# Reading an antibody interface on a DUF6841 protein

The surface this antibody Fv covers is mostly helical, with nonpolar and acidic side chains bordered by strand and loop residues. It belongs to a DUF6841 domain-containing protein from Alphaproteobacteria. All structures and binding changes here are computed rather than measured.

Target sequence: MRDVTAEIQDLFDRYLSAWNARDFHAVADCYAEPSLFILPHATVPIADKDALVALLGTIFDGLDAEGFSHTEIGALTARACGENLAVVDATDVRRLRKDGSVLEIIDGHYIARQVVGIWCFTVATACAPGWKGQRDEQV

Starting design: VH: QVQLQQSGAELVRPGTSVKISCKASGYTFTLSIMGWVKQRPGHGLEWIGDINLISGKINYNEKFKGKATLTADTSSSTAYMQLSSLTSEDSAVYFCATRINRGTYWGQGTTLTVSS VL: DIQMTQSSSSFSVSLGDRTTITCKASEDIDKYLAWFQQKPGNAPRLLISGASTLFTGVPSRFSGSGSGKDYTLSITSLQTEDVATYYCQQKYGGPRTFGGGTKLEIK

Predicted complex (target, then binder):
Amino acid sequence: MRDVTAEIQDLFDRYLSAWNARDFHAVADCYAEPSLFILPHATVPIADKDALVALLGTIFDGLDAEGFSHTEIGALTARACGENLAVVDATDVRRLRKDGSVLEIIDGHYIARQVVGIWCFTVATACAPGWKGQRDEQV
Amino acid sequence: QVQLQQSGAELVRPGTSVKISCKASGYTFTLSIMGWVKQRPGHGLEWIGDINLISGKINYNEKFKGKATLTADTSSSTAYMQLSSLTSEDSAVYFCATRINRGTYWGQGTTLTVSS
Amino acid sequence: DIQMTQSSSSFSVSLGDRTTITCKASEDIDKYLAWFQQKPGNAPRLLISGASTLFTGVPSRFSGSGSGKDYTLSITSLQTEDVATYYCQQKYGGPRTFGGGTKLEIK
């Protein structure tokens, strides 16, 4: 069983740093072309980095209107899915306001792909915490 | 080409309601934020509120809570603003304005006249 | 709400002159500021975002600067089509408040 958490941690650190710096080109560099964003209200195919940069600009316009400052993460885990894929879970993801209050808490789930030893995200989602059925002990 | 086409001018009586439409084309409506702005002669621009079609959140300027109701129909790429309990203070030009790709694009405006 | 103040409501300028329009925020808005131009009978038009980034298709004689609470729109070599009212708008937080507008007129 191959634990790829250390390899994915480097990818996620670059991603989170770029996200918090609002460096949308650097965020886009963490994603493959094409990639897919699955948001609560839309499924968004992303053809290339320019399309992702444009989407990020609109996402951050909305976040900034709510006082968004930066994102912090509670935990990151990743599991290999064959040689070149990984399932990545970022839990207790906190979006904080400039005044220090919590804007929202979410979980992020990703599919990462390795090409020539370089990991990039290809699918990104965001959802309410505990999505893995943690609310329901038997379903 | 981004285009916002608003519904036509309205002449209405006090105490009634009106619904102004803003039909979007030339971009992906559901990946945008639609805002609404009031302009009276000599009073500049006032932000009424916006509907974030990515997150589903609606934010109102406190001054317009209870006055304005923002909705959208994604199947027709159309945003709506309903103004209720109309008074002469509501007579103005109303604009929709979409925020996409770091830009802001405006509709042509809808003139509302509230007259007894 | 963050208040945006444009201290001059209007002023007259000569063609070809350099003109500056100021905008002051009630709190630090960290360059989250846009400038709009509005000609009579028309919708506003975006000129500058992020305090200094010129929007596509806007002439290079327009520029923006500032930080913290204090921001400036500059127009060099004023032309007849620049006669308009100019509004600032903060994008830092809360309702997207506008300044009161500054009307430019030709002497």

Binder residues carry VH or VL and are numbered sequentially along each chain. Initially, VH Ile33, Ile54, Arg99, Asn101 and Arg102 meet the target helix between Ala54 and Asp61. VL reaches target Arg22, Asp64, Ala65 and Lys98. Each trial is made from, and compared with, the running best.

## Trial 1: VH S55H + VH K57N

How would you characterise the impact of S55H + K57N on the bound state?

Prediction: The bound state is greatly destabilised, so the starting design stays.

In CDR-H2, VH Ser55 makes a backbone hydrogen bond to target His41, while VH Lys57 forms salt bridges with target Glu66 and Glu104. Neutral asparagine cannot replace that charge, a possible cause, although the variant has no reliable pose.

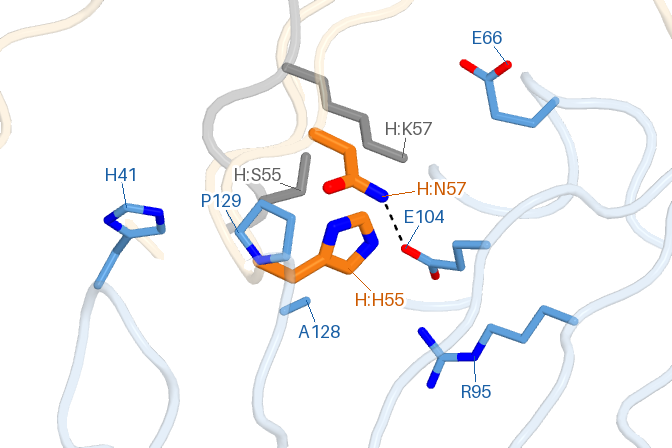
VH S55H + K57N near target His41, Glu66 and Glu104, with old side chains gray, new ones orange and target residues blue. Throughout, dashed lines are the polar contacts of just the one model drawn; the text goes by what most predictions agree on, which may be fewer bonds.

## Trial 2: VH L31I + VH R99L

Would L31I + R99L disrupt binding to the target?

Prediction: No, the pair enhances binding, and both mutations are carried forward.

VH Ile31 in CDR-H1 keeps leucine's hydrophobic contacts with target Val44 and Leu55. In CDR-H3, VH Leu99 gives up arginine's salt bridge to target Asp61 and only grazes the helix. These contacts do not explain the gain.

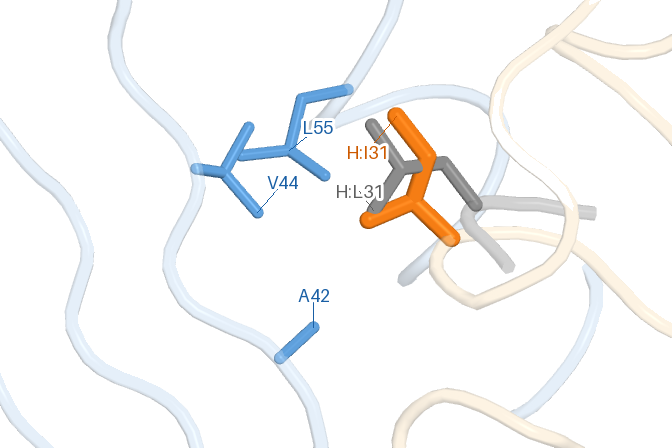
VH L31I beside target Ala42, Val44 and Leu55.

## Trial 3: VH I54T

Is the I54T variant predicted to be the better binder here?

Prediction: No, far worse. Isoleucine stays.

VH Ile54 in CDR-H2 rests against target Thr58 and Ile59, and its backbone bonds to target His41. The variant cannot be placed confidently, but smaller, more polar threonine probably covers this patch poorly.

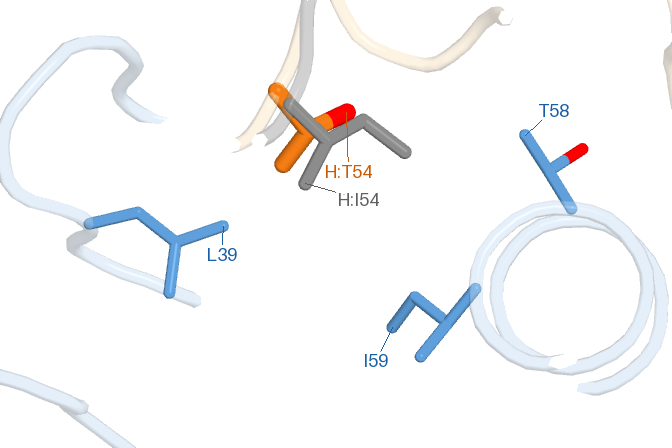
VH I54T beside target Leu39, Thr58 and Ile59.

## Trial 4: VH I58P + VL G93L

What do I58P + G93L do to the bound state?

Prediction: They strongly destabilise it, and neither is kept.

VH Ile58 in CDR-H2 has no lasting target contact, and VL Gly93 in CDR-L3 just brushes target Ala65. No dependable pose emerges. Adding proline and removing glycine both restrict the backbone, so either might distort its loop.

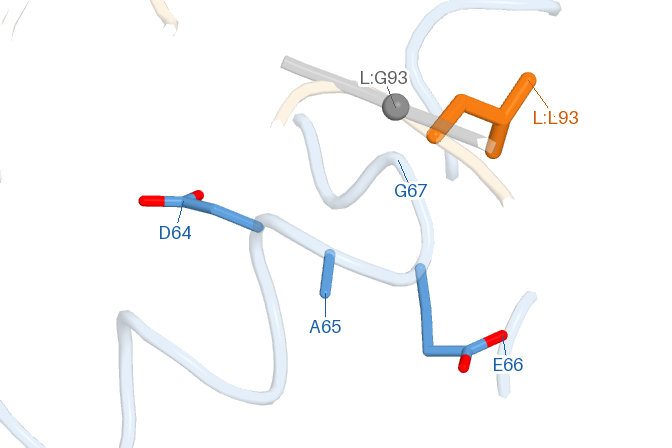
VL G93L near target Asp64, Ala65, Glu66 and Gly67.

## Trial 5: VH L53S + VH S55D

Would L53S + S55D disrupt binding?

Prediction: Yes, severely. Both are dropped.

VH Leu53 and Ser55 only skim target His41, and the variant's placement is uncertain, so contacts explain little. Losing leucine's bulk or adding a charge may unsettle CDR-H2.

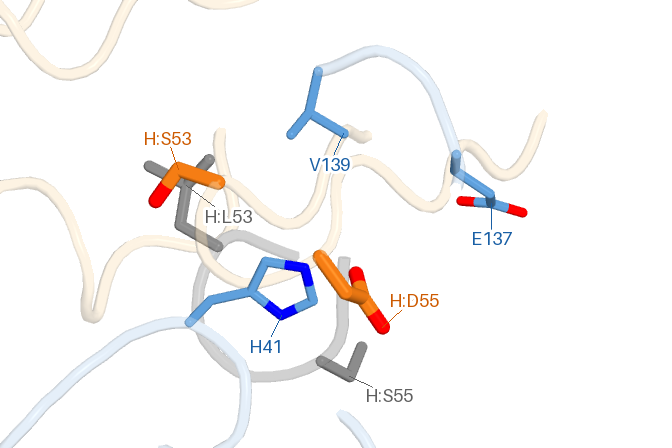
VH L53S + S55D laid onto the earlier design's pose, near target His41, Glu137 and Val139.

## Trial 6: VH S55I + VL Y32L + VL Y92F

Is S55I + Y32L + Y92F expected to give the better binder?

Prediction: Yes, better. All three join the running best.

VH Ile55 turns a faint contact with target His41 into a backbone hydrogen bond. VL Leu32 in CDR-L1 loses tyrosine's hydrogen bond to target Arg22 but stays against Asp64, while VL Phe92 in CDR-L3 keeps a ring against target Lys98. Elsewhere, VL Asp30 gains a salt bridge to that lysine, and VH Lys57 loses its bridge to target Glu104. No single mutation can take the credit.

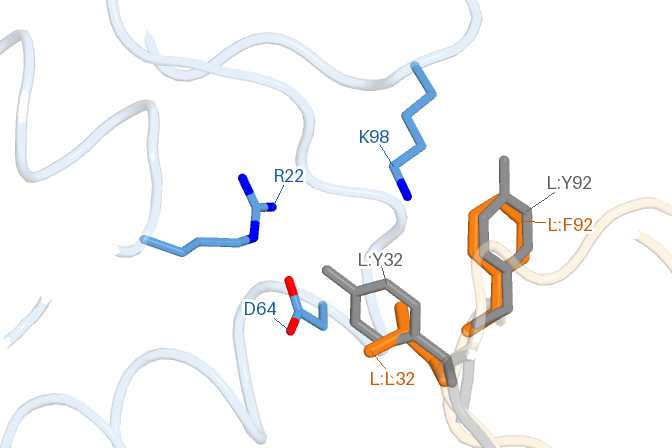
VL Y32L + Y92F with target Arg22, Asp64 and Lys98.

## Trial 7: VL D30W

How does D30W affect the bound state?

Prediction: The bound state is stabilised, and tryptophan is carried forward.

In CDR-L1, VL Trp30 trades aspartate's salt bridge with target Lys98 for packing against the same residue. Lysine has a long hydrocarbon stem beneath its charge, and covering it with a broad ring may be worth more than an ion pair that competes with water.

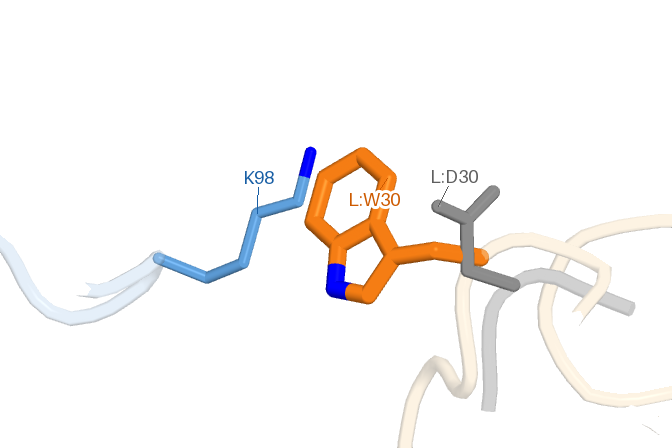
VL D30W beside target Lys98.

## Trial 8: VH I31R + VH I100T + VL K91W

Would I31R + I100T + K91W disrupt binding to the target?

Prediction: Yes, binding is badly disrupted. None is kept.

VH Ile31 sits on target Val44 and Leu55, an unpromising place for arginine's charge. VH Ile100 lightly touches target Thr58 and Asp61, as VL Lys91 does target Asp64 and Ala65. With three changes and no trustworthy pose, the cause stays open.

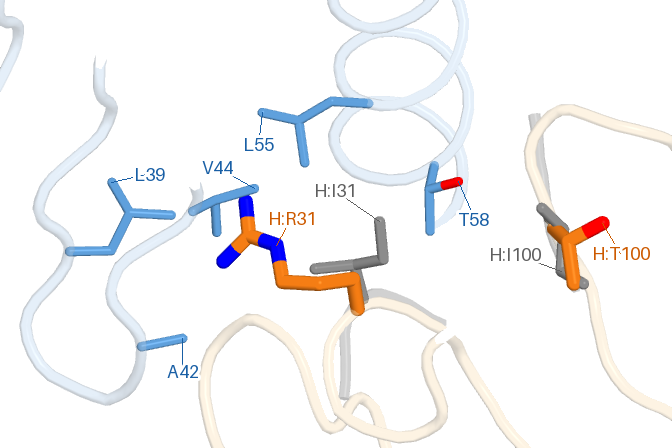
VH I31R + I100T laid onto the earlier design's pose, near target Val44, Leu55 and Thr58.

## Trial 9: VL F92R

Is the F92R variant predicted to be the better binder?

Prediction: No, worse. Phenylalanine stays.

VL Arg92 preserves the backbone-to-backbone hydrogen bond with target Gly67 but loses the ring's packing against target Gly67 and Lys98. That loss probably matters, and a positive side chain is a poor partner for lysine.

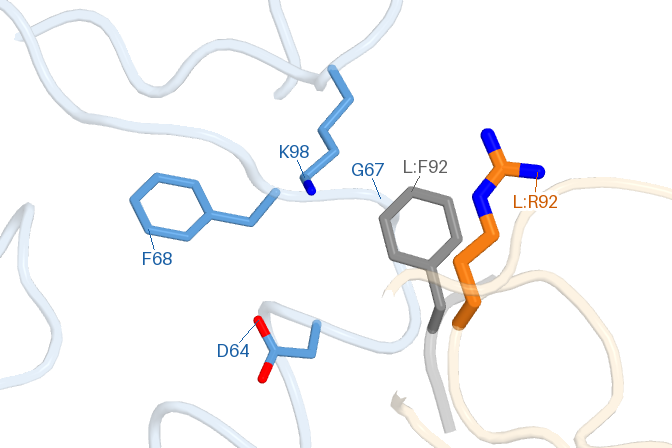
VL F92R with target Gly67, Phe68 and Lys98.

## Trial 10: VH R102G + VL W30D + VL G93L

How would you characterise the impact of R102G + W30D + G93L?

Prediction: The bound state is greatly destabilised, and all three are discarded.

VH Arg102 in CDR-H3 lies against target Gly57 and Phe60, bonds to the latter's backbone, and forms salt bridges with target Asp61 and Asp64. Glycine retains only a backbone hydrogen bond to target Asp61. VL Asp30 swaps packing for its former bridge to target Lys98, and VL Leu93 finds no steady partner.

The pose shifts, parting VL Leu32 from target Asp64 and VL Phe92 from target Gly67, and bringing VH Asp50 near the like charge of target Glu66. New VH packing on target His41 and Gly62 apparently cannot compensate.

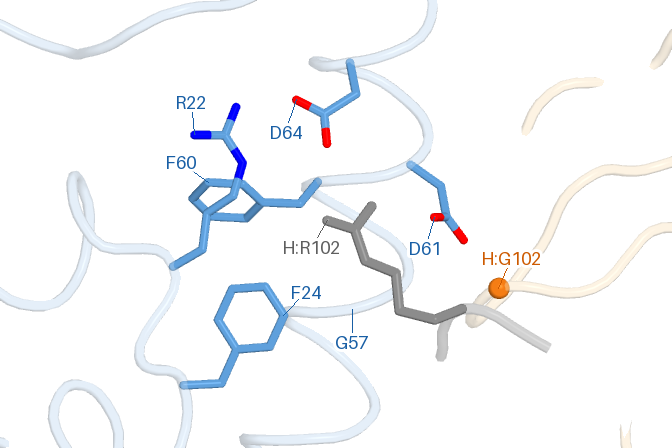
VH R102G with target Gly57, Phe60, Asp61 and Asp64.

## Trial 11: VH I55V + VH R102Y

Would I55V + R102Y disrupt binding?

Prediction: No, binding looks about the same. The running best is unchanged.

VH Tyr102 lies against target Phe24, Gly57, Phe60 and Asp61 and hydrogen-bonds to Asp64. VH Val55 makes a backbone bond to target His41, which isoleucine only grazes in the running best, and VL Lys91 gains a salt bridge to target Asp61. These contacts, with relief from arginine's repulsion of target Arg22, may offset the lost bridges.

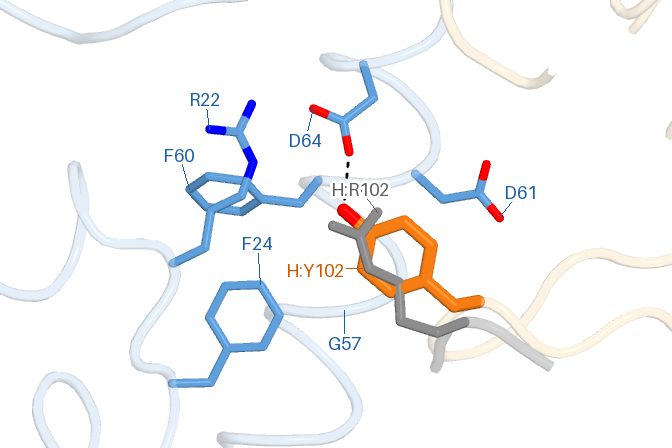
VH R102Y with target Arg22, Phe24, Phe60, Asp61 and Asp64.

## Trial 12: VH R102K

Should we expect R102K to give the better binder?

Prediction: No, a worse one. Arginine stays.

VH Lys102 keeps the charge but only brushes target Phe24, Gly57 and Asp61. VL Lys91 and Arg96 gain bridges to that aspartate, though VL Arg96 loses its bond to the backbone. Arginine's flat, hydrogen-bonding tip seems to offer more than charge alone.

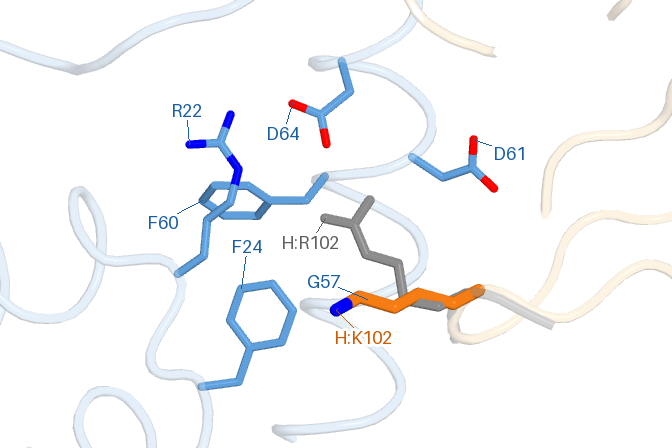
VH R102K with target Phe24, Gly57, Asp61 and Asp64.

## Trial 13: VH I55L + VL L32V + VL F92L

What happens to the bound state with I55L + L32V + F92L?

Prediction: It is sharply destabilised, so none is retained.

VH Leu55 now meets target Leu63, but the shorter VL Val32 loses target Asp64. VL Leu92 still touches target Lys98 and bonds to Gly67, yet no longer packs against that glycine. VL Arg96 also loses its bond to the target Asp61 backbone. Thinner VL contact is a plausible cause.

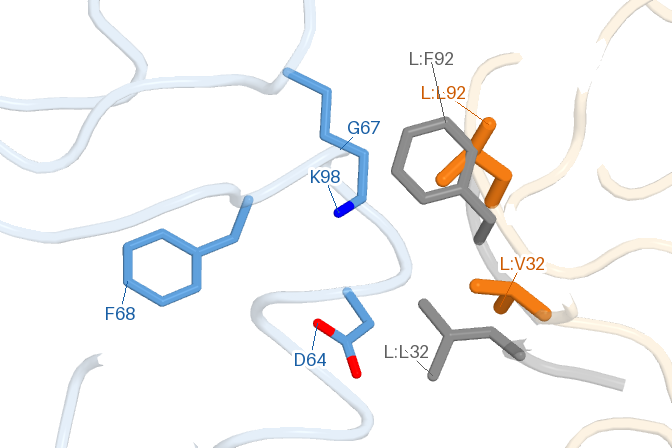
VL L32V + F92L near target Asp64, Gly67 and Lys98.

## Trial 14: VH G56H + VL F92Y

Would G56H + F92Y disrupt binding to the target?

Prediction: Yes, binding weakens, and both are dropped.

VH His56 packs against target His41, which glycine scarcely reaches. VL Tyr92 keeps the ring contacts but loses the backbone bond with target Gly67. Meanwhile, VH Ile31 exchanges target Val44 for Ala42, and VL Arg96 loses its bond to target Asp61. The added packing may not repay these losses.

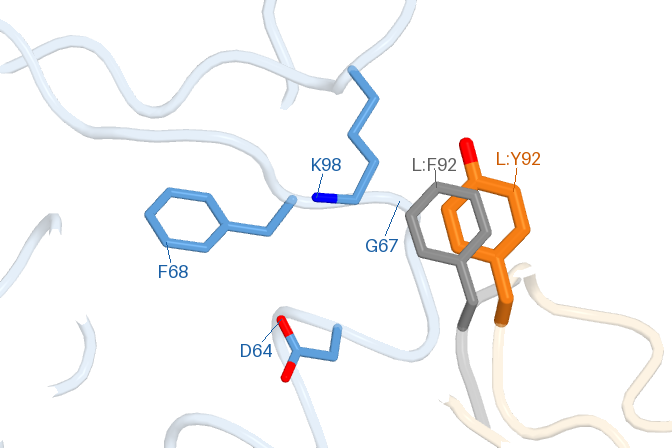
VL F92Y near target Asp64, Gly67 and Lys98.

## Trial 15: VH K57Y + VL W30Q

Is the K57Y + W30Q variant predicted to be the better binder?

Prediction: No, far worse. The running best stands.

Tyrosine cannot reproduce the salt bridge from VH Lys57 to target Glu66, and glutamine lacks the ring that VL Trp30 lays on target Lys98. Either could matter, but the modelled arrangement is too uncertain to tell.

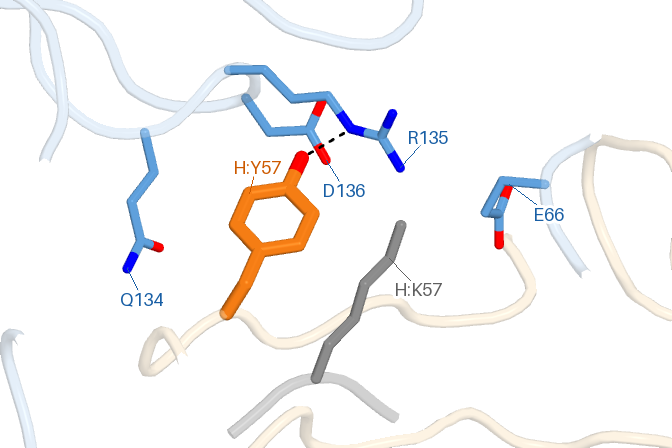
VH K57Y near target Glu66, Gln134, Arg135 and Asp136.

## Trial 16: VH G56T + VH R102L + VL K91Y

How do G56T + R102L + K91Y affect the bound state?

Prediction: They greatly destabilise it, and none is adopted.

VH Gly56 and VL Lys91 have only glancing target contacts, whereas VH Arg102 pairs with target Asp61 and Asp64, as leucine cannot. That loss is a reasonable suspect, though no convincing pose emerges and the other mutations may contribute.

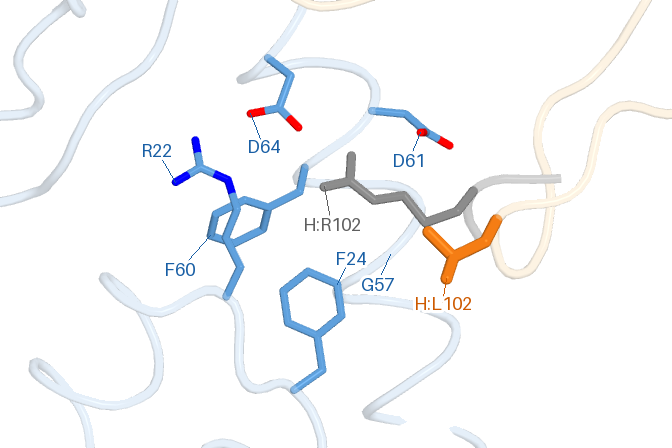
VH R102L laid onto the earlier design's pose, near target Phe60, Asp61 and Asp64.

## What does this target want from a binder?

The overall best comes from trial 7 and is predicted to bind far better than the start. It carries VH L31I + S55I + R99L and VL D30W + Y32L + Y92F.

Final design: VH: QVQLQQSGAELVRPGTSVKISCKASGYTFTISIMGWVKQRPGHGLEWIGDINLIIGKINYNEKFKGKATLTADTSSSTAYMQLSSLTSEDSAVYFCATLINRGTYWGQGTTLTVSS VL: DIQMTQSSSSFSVSLGDRTTITCKASEDIWKLLAWFQQKPGNAPRLLISGASTLFTGVPSRFSGSGSGKDYTLSITSLQTEDVATYYCQQKFGGPRTFGGGTKLEIK

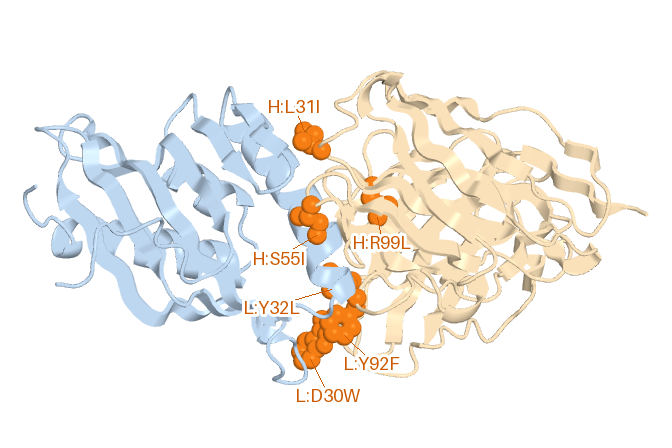
The final complex, with the target pale blue, the binder pale orange and side chains that differ from the start as orange spheres.

On VH, the predictions favour hydrophobic Ile31 against target Val44 and Leu55, Ile54 against target Thr58, and positive Lys57 beside target Glu66. VH position 102 appears to need both packing and polar bonding along the helix, supplied by arginine or, comparably, by tyrosine alongside VH I55V. VH Ile33 and Asn101 and VL Gly94 and Arg96 also contact the helix but remain untested.

On VL, they favour aromatic Trp30 and Phe92 around target Lys98, an intact backbone bond to target Gly67, and Leu32 reaching target Asp64.

The clearest substitutions to avoid are VH I54T, VH R102K and VL F92R, each predicted to weaken binding alone. Charge at VH 31, proline at VH 58 and replacement of VH Gly56 or VL Gly93 also look risky, though that evidence comes only from combined mutations.